# Tuning a nanobody against a nucleotidyltransferase domain

The surface this nanobody covers is built from helices, with phenylalanine, leucine and isoleucine side chains lying among charged and polar neighbours. It belongs to a polymerase beta nucleotidyltransferase domain-containing protein from a Latescibacteria bacterium.

Target sequence: MFLVKKRGNPRMIHASKMKTVRTTEEELEEVARQFDGREDVVAIYVFGSFVTRRKRPEDIDVCVITRRRLDLEGELEVAARFPDDVDVIFFYRLPVKVRFNVFRQGRPLLVNDEDALLEVKARTIRQYQDSYRWIQRYRLRWFK

Starting nanobody: EVQLVESGGGLVQAGGSLRLSCVASGITLSNNLLAWYRQPPGNERDWVATIDRSNTAYADSVKGRFTVSRDNAKNTLYLQMNSLEPEDTATYYCWDLQSEIWGQGTLVTVSS

Predicted structure:
């Protein structure tokens, strides 16, 4: 029996092991190419289960780095291009530690603007390192 | 073991030049984001320069005087420092994003 792919809760259609087939990296690259040359998109990264090497089908995360914040409609338009089993996250919504790990652990699917990306990386690294230094100074003051 | 080792520091007169090296072992530096930082005496570590693939960026205080580069064949990061000023006196550190490893540092002293 060939199960038709459904865009919904996989648990609700618990009739086929085809729901355990994860979106491939090739499919993600194809989706990311739809954004090639888009002025508002700086880069697109994959991370989470693809990067951590965990084999859990539900842990596919894509991070979209934009030149400016998108409104809700803009975010939905971007996210709708990705398969339902892929969590699409916008970089500006992430905490600093997670932003840092996108660059340390993630891989680029698309880079539209290398210079803008470098600036985002440099700012993120500085913010992360500054938060780490604050924690270390706090610990030294309280524990000698 | 994974290490980053800086070298090339020393005493130099204002207006002079130095070239710092950061040699990696146990990891490959190609295509990593790499950076130079410095810690002036009694101060916190400040960012100096970054290289990521072919792109470079510099702190305003060193722009035009310092050049970051890498030699992938030698697994080495460089910082060419020209027109040195006494305010450039610091311990210089290299840093690798992928590993989050710092080097031990190399002291640069610029005398007036």
């Amino acid at each position: 029996m060939f199960l038709v792919k459904k865009r919904g809760n996989p648990r609700m259609i618990h009739a086929s092991k085809m729901k355990t087939v994860r979106t491939t990296e090739e499919e993600l690259e194809e989706v990311a190419r739809q954004f090639d040359g888009r002025e508002d998109v700086v880069a697109i990264y994959v991370f989470g289960s693809f990067v951590t090497r965990r084999k859990r089908p539900e842990d596919i995360d894509v991070c979209v780095i934009t030149r400016r914040r998108l409104d809700l409609e803009g975010e939905l338009e971007v996210a709708a291009r990705f398969p339902d089993d892929v969590d699409v996250i916008f970089f500006y919504r992430l905490p600093v530690k997670v932003r840092f790990n996108v660059f340390r652990q993630g891989r680029p699917l698309l880079v539209n603007d290398e210079d803008a990306l470098l600036e985002v990386k440099a700012r993120t690294i500085r913010q992360y390192q500054d938060s780490y230094r604050w924690i270390q100074r706090y610990r030294l003051r309280w524990f000698k | 073991e994974v290490q980053l080792v800086e070298s090339g520091g020393g005493l130099v007169q204002a207006g002079g030049s130095l070239r710092l090296s950061c040699v990696a072992s146990g990891i490959t530096l190609s295509n990593n984001l790499l950076a130079w930082y410095r810690q002036p005496p009694g101060n916190e570590r400040d960012w100096v320069a970054t290289i990521d693939r072919s792109n470079t960026a510099y702190a305003d205080s060193v722009k035009g005087r310092f050049t970051v580069s890498r030699d992938n064949a030698k697994n080495t990061l460089y910082l060419q420092m020209n027109s040195l000023e006494p305010e450039d006196t610091a311990t210089y550190y290299c840093w690798d994003l992928q590993s989050e490893i710092w080097g031990q540092g190399t002291l640069v002293t610029v005398s007036s």

Nothing here was measured: the structures were predicted, and each outcome came from comparing how the modelled interfaces scored. Residues are numbered sequentially along each chain, not by an antibody scheme.

At the start, the binder's CDR3 loop lay against target Phe100, Phe103, Arg104 and Ile125, while CDR2 met Glu114, Leu118 and Lys121. CDR1 and the framework also reached the target.

## Variant 1: R53G and L97I

With R53G in CDR2 and L97I in CDR3, predicted binding was far weaker than at the start. Binder Arg53 had lacked a steady contact, whereas Leu97 had nestled against target Phe100, Phe103, Arg104 and Ile125. Isoleucine branches nearer the backbone and may fit there poorly, but the variant could not be placed reliably on the target. The starting design stayed.

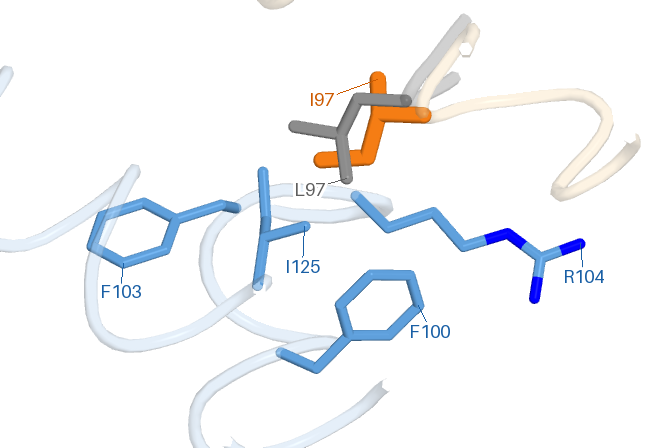
Binder replacement L97I, with the old side chain gray, the new one orange, and target Phe100, Phe103, Arg104 and Ile125 blue. In every panel, a dashed line is a polar contact in that particular model; the text goes by what most predictions agree on, which may be fewer bonds.

## Variant 2: T50I and N55R

The CDR2 pair T50I and N55R scored above the starting design. Binder Thr50 had grazed target Leu118, while Ile50 rested on Ala122. Binder Asn55 had hydrogen-bonded to the backbone of target Glu114; Arg55 lay against that residue and formed a salt bridge with Asp115. A positive charge plausibly suits this acidic spot, though neither replacement was tested alone. This became the best design so far.

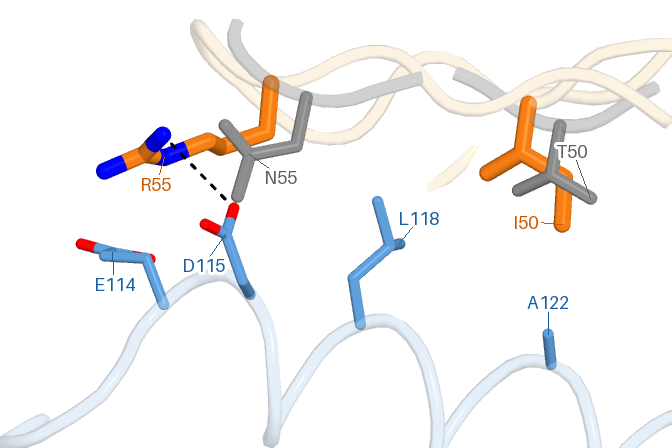
N55R and T50I beside target Glu114, Asp115, Leu118 and Ala122.

## Variant 3: R55P and T56I

R55P with T56I lowered predicted affinity. Binder Pro55 touched target Leu118 but gave up arginine's contacts with Glu114 and Asp115, while binder position 56 only brushed Leu118 either way. The lost salt bridge is a likely cost, and proline may also constrain the loop. Neither replacement was kept.

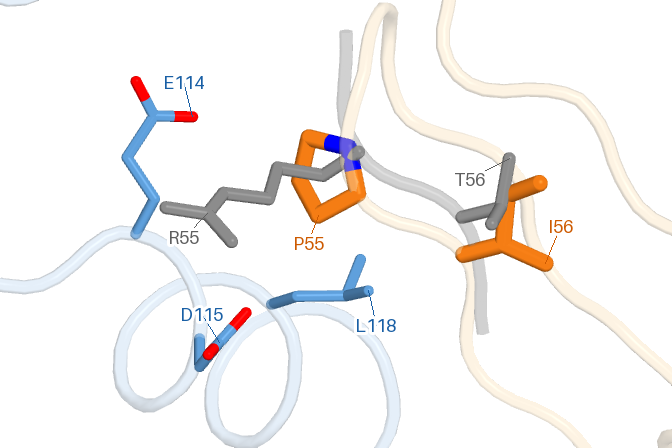
R55P and T56I with target Glu114, Asp115 and Leu118.

## Variant 4: I50V and R53I

Combining I50V and R53I gave a variant that scored far below the best design so far, and it was dropped. Binder Ile50 had contacted target Ala122, and Arg53 had by now formed a salt bridge with target Glu114. Valine has less reach and isoleucine no charge, but without a dependable model of the complex, either explanation is tentative.

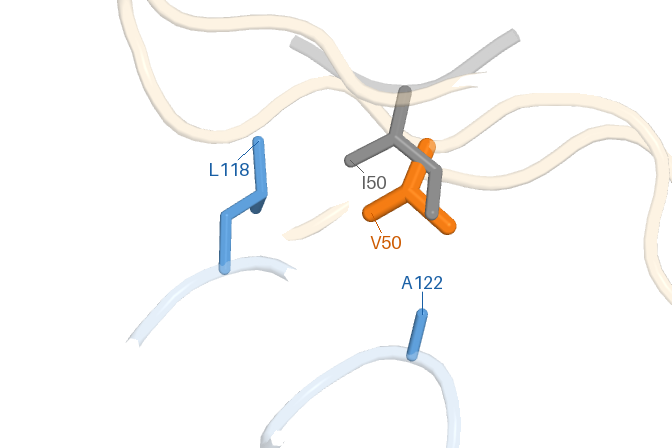
I50V near target Leu118 and Ala122.

## Variant 5: R55L and E100F

R55L and E100F together were predicted to be very damaging and were discarded. Leucine cannot reproduce the salt bridge from binder Arg55 to target Asp115. In CDR3, binder Glu100 had sat against target Phe100 and Arg104, where its negative charge probably complemented the arginine. Where the new side chains would sit remained uncertain.

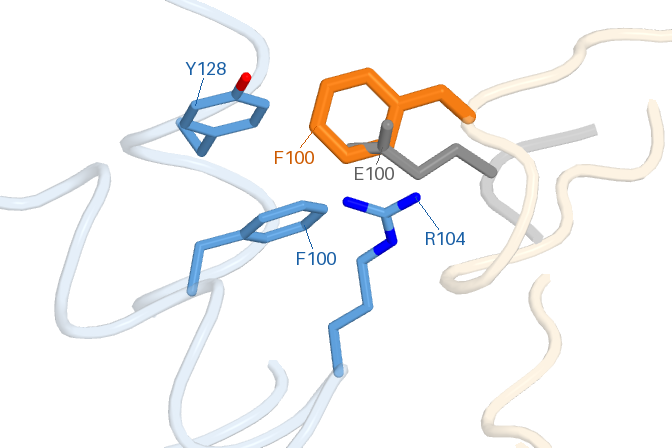
Binder E100F alongside target Phe100, Arg104 and Tyr128.

## Variant 6: N32Q and S99R

After N32Q in CDR1 and S99R in CDR3, predicted binding was much weaker, so both were left behind. Binder Asn32 had no consistent partner, and Ser99 had only skimmed target Arg104. A new arginine there might be repelled, although no trustworthy arrangement emerged to confirm it.

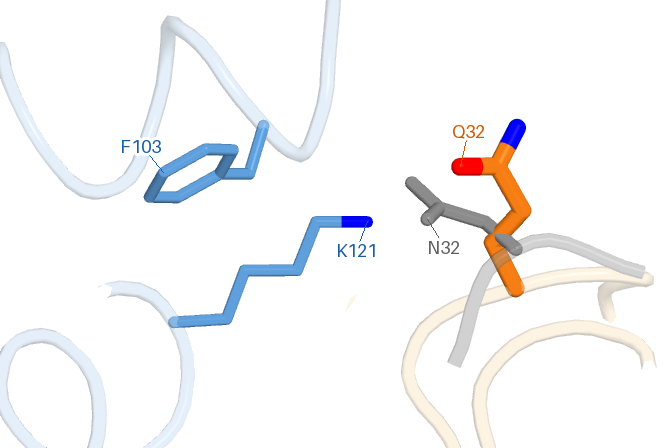
N32Q with target Phe103 and Lys121.

## Variant 7: D52Y and L97S

D52Y plus L97S sharply lowered predicted affinity and was not adopted. Binder Asp52 had touched target Leu118 and formed a salt bridge with Lys121, which tyrosine cannot do. Small, polar serine is also an unlikely substitute for binder Leu97 on the target's hydrophobic patch. Either loss could matter, and the modelled complex was too uncertain to say more.

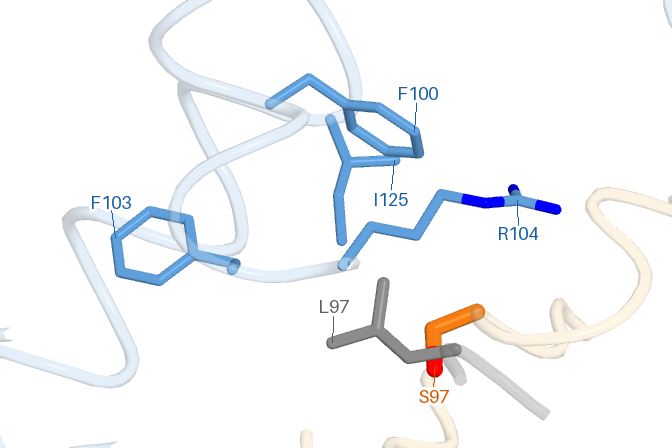
L97S facing target Phe100, Phe103, Arg104 and Ile125.

## Variant 8: D52E and R53Y

The variant carrying D52E and R53Y scored below the best design so far. Binder Glu52 preserved the salt bridge to target Lys121 but lost aspartate's packing against Leu118 and Lys121. Binder Tyr53 found nothing to replace arginine's bridge to target Glu114. Gains elsewhere, including a hydrogen bond from binder Glu100 to target Tyr128, apparently did not compensate, and the pair was set aside.

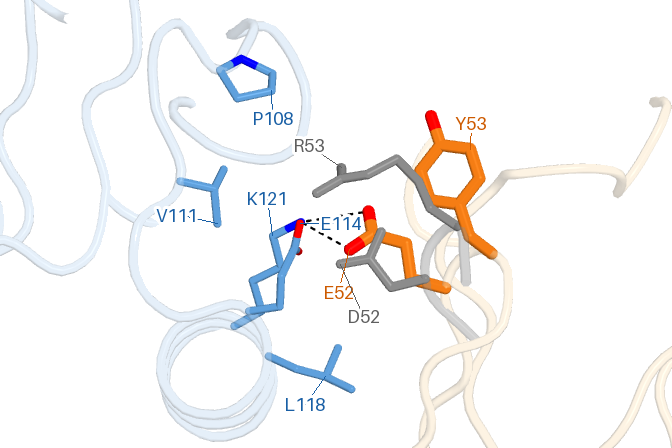
D52E and R53Y amid target residues including Glu114, Leu118 and Lys121.

## Variant 9: L29I and A57L

With L29I in CDR1 and A57L in CDR2, predicted binding was stronger. Binder position 29 made no steady contact before or after. Binder Ala57 had touched target Leu118, and the longer Leu57 reached Glu119 too. That broader packing may explain the gain, even though binder Asp52 lost its contact with target Leu118. Both replacements were carried forward.

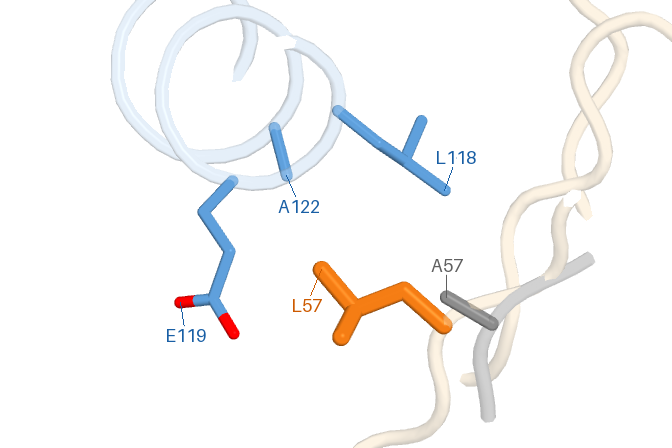
A57L next to target Leu118, Glu119 and Ala122.

## Variant 10: L34M and R53G

L34M with R53G was predicted to be tolerated, scoring about level with the best design so far, which stayed in place. Neither position engaged the target steadily before or after, as binder Arg53 no longer held its salt bridge. Elsewhere, binder Gln98 gained a hydrogen bond to the backbone of target Arg104, while binder Tyr37 lost its hold on target Gln129.

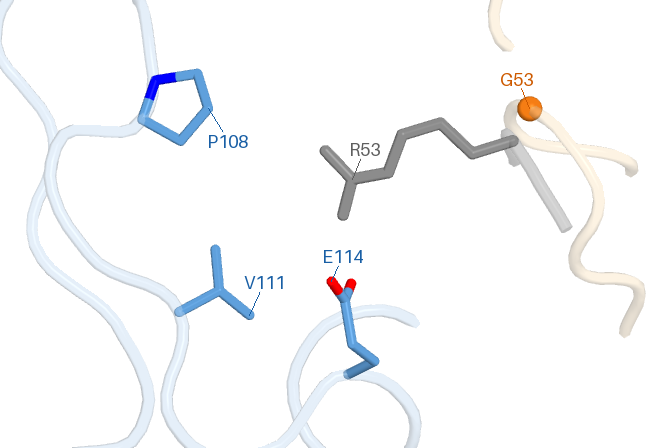
R53G with target Pro108, Val111 and Glu114.

## Variant 11: R53G, L57A and Q98D

Together, R53G, L57A and Q98D made predicted affinity far lower, and none was retained. Binder Ala57 still touched target Leu118 but no longer Glu119, while binder Asp98 kept the hydrogen bond from its backbone to target Arg104. Because R53G had just been tolerated, suspicion falls on the other two. The contacts, which even increased elsewhere, do not explain so large a drop.

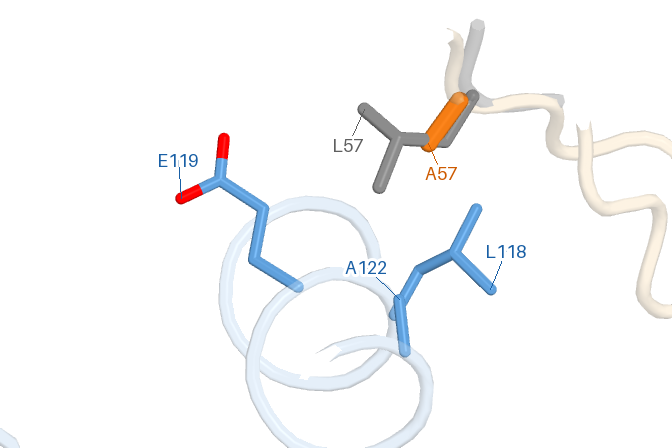
L57A next to target Leu118, Glu119 and Ala122.

## Variant 12: I50V and R55E

I50V and R55E were predicted to be highly damaging as a pair and were rejected. Binder Val50 only grazed target Leu118 and Ala122. Binder Glu55 still lay against target Glu114, but put a negative charge near Asp115, arginine's former partner. Turning attraction into repulsion is the likeliest cause.

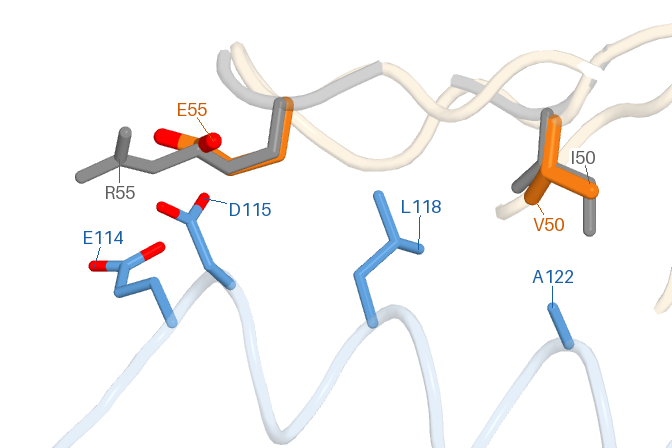
R55E and I50V beside target Glu114, Asp115, Leu118 and Ala122.

## Variant 13: N32H, L34M and I50T

The combination of N32H, L34M and I50T raised predicted affinity and became the best design so far. Neither CDR1 position, 32 or 34, had a steady contact before or after. Restoring binder Thr50 traded packing on target Ala122 for a light touch on Leu118 and Ala122. These contacts leave the gain unexplained, but suggest that Ile50 was dispensable.

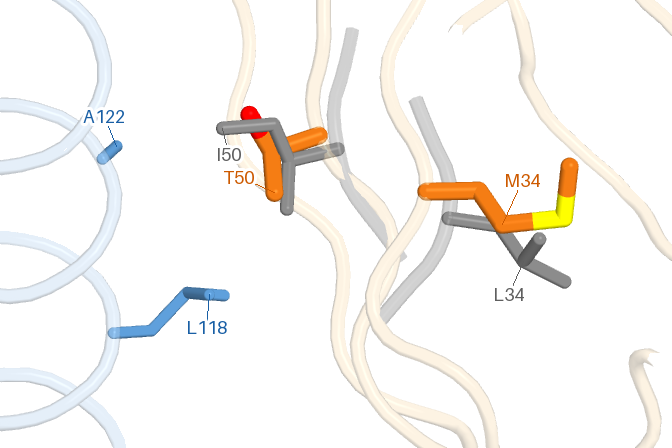
I50T and L34M with target Leu118 and Ala122.

## Variant 14: R55Q and W95L

Pairing R55Q with W95L left predicted binding much weaker, and neither went forward. Neutral glutamine cannot form binder Arg55's salt bridge with target Asp115. In CDR3, binder Trp95 had covered target Phe100 and Ile125, and leucine offers less surface. Both are plausible costs, though the variant's position on the target was unresolved.

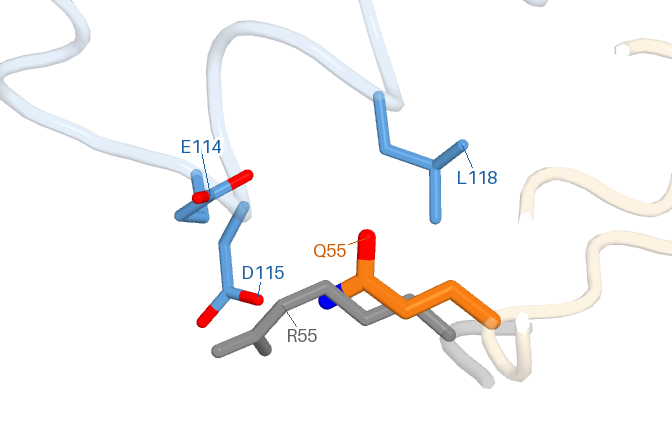
R55Q near target Glu114, Asp115 and Leu118.

## Variant 15: L57N and E100Y

L57N with E100Y scored far below the best design so far and was not kept. Polar asparagine may poorly mimic binder Leu57 against target Leu118 and Glu119, and tyrosine cannot supply binder Glu100's salt bridge to target Arg104. With no reliable complex, this reasoning rests on the old contacts.

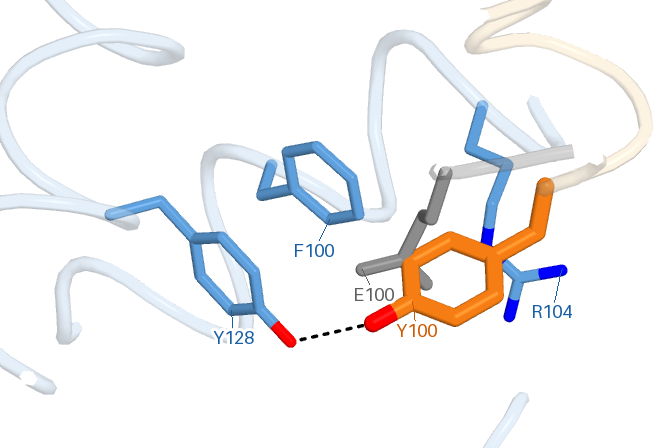
Binder E100Y alongside target Phe100, Arg104 and Tyr128.

## The resulting design

Variant 13 was the overall best, carrying L29I, N32H, L34M, N55R and A57L. It scored far above the start, with a confidently predicted interface.

Final nanobody: EVQLVESGGGLVQAGGSLRLSCVASGITISNHLMAWYRQPPGNERDWVATIDRSRTLYADSVKGRFTVSRDNAKNTLYLQMNSLEPEDTATYYCWDLQSEIWGQGTLVTVSS

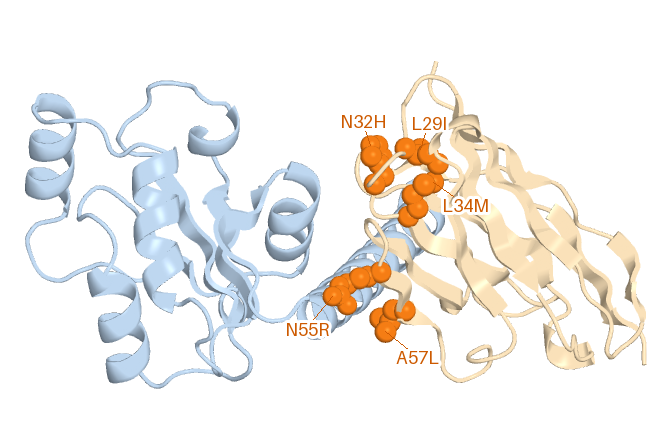
The whole final complex, with the target pale blue, the binder pale orange and side chains that differ from the start as orange spheres.

## What this target wants from a binder

The predictions favor large hydrophobic side chains over target Phe100, Phe103 and Ile125, a patch covered here by binder Trp95 and Leu97, with Leu33 alongside. Framework aromatics extend the interface: binder Tyr37 and Trp102 meet target Gln129, and binder Trp47 meets target Arg126.

Around that patch, they favor complementary charges: binder Arg55 for target Asp115, binder Asp52 for target Lys121, and binder Glu100 for target Arg104. Binder position 57 appears to benefit from a leucine that spans target Leu118 and Glu119.

They argue against making binder position 55 neutral or acidic, putting aromatics at 52 or 100, shrinking 57 or 95, replacing Leu97, or adding positive charge near target Arg104. Since every variant combined replacements, these preferences remain inferences about predicted binding.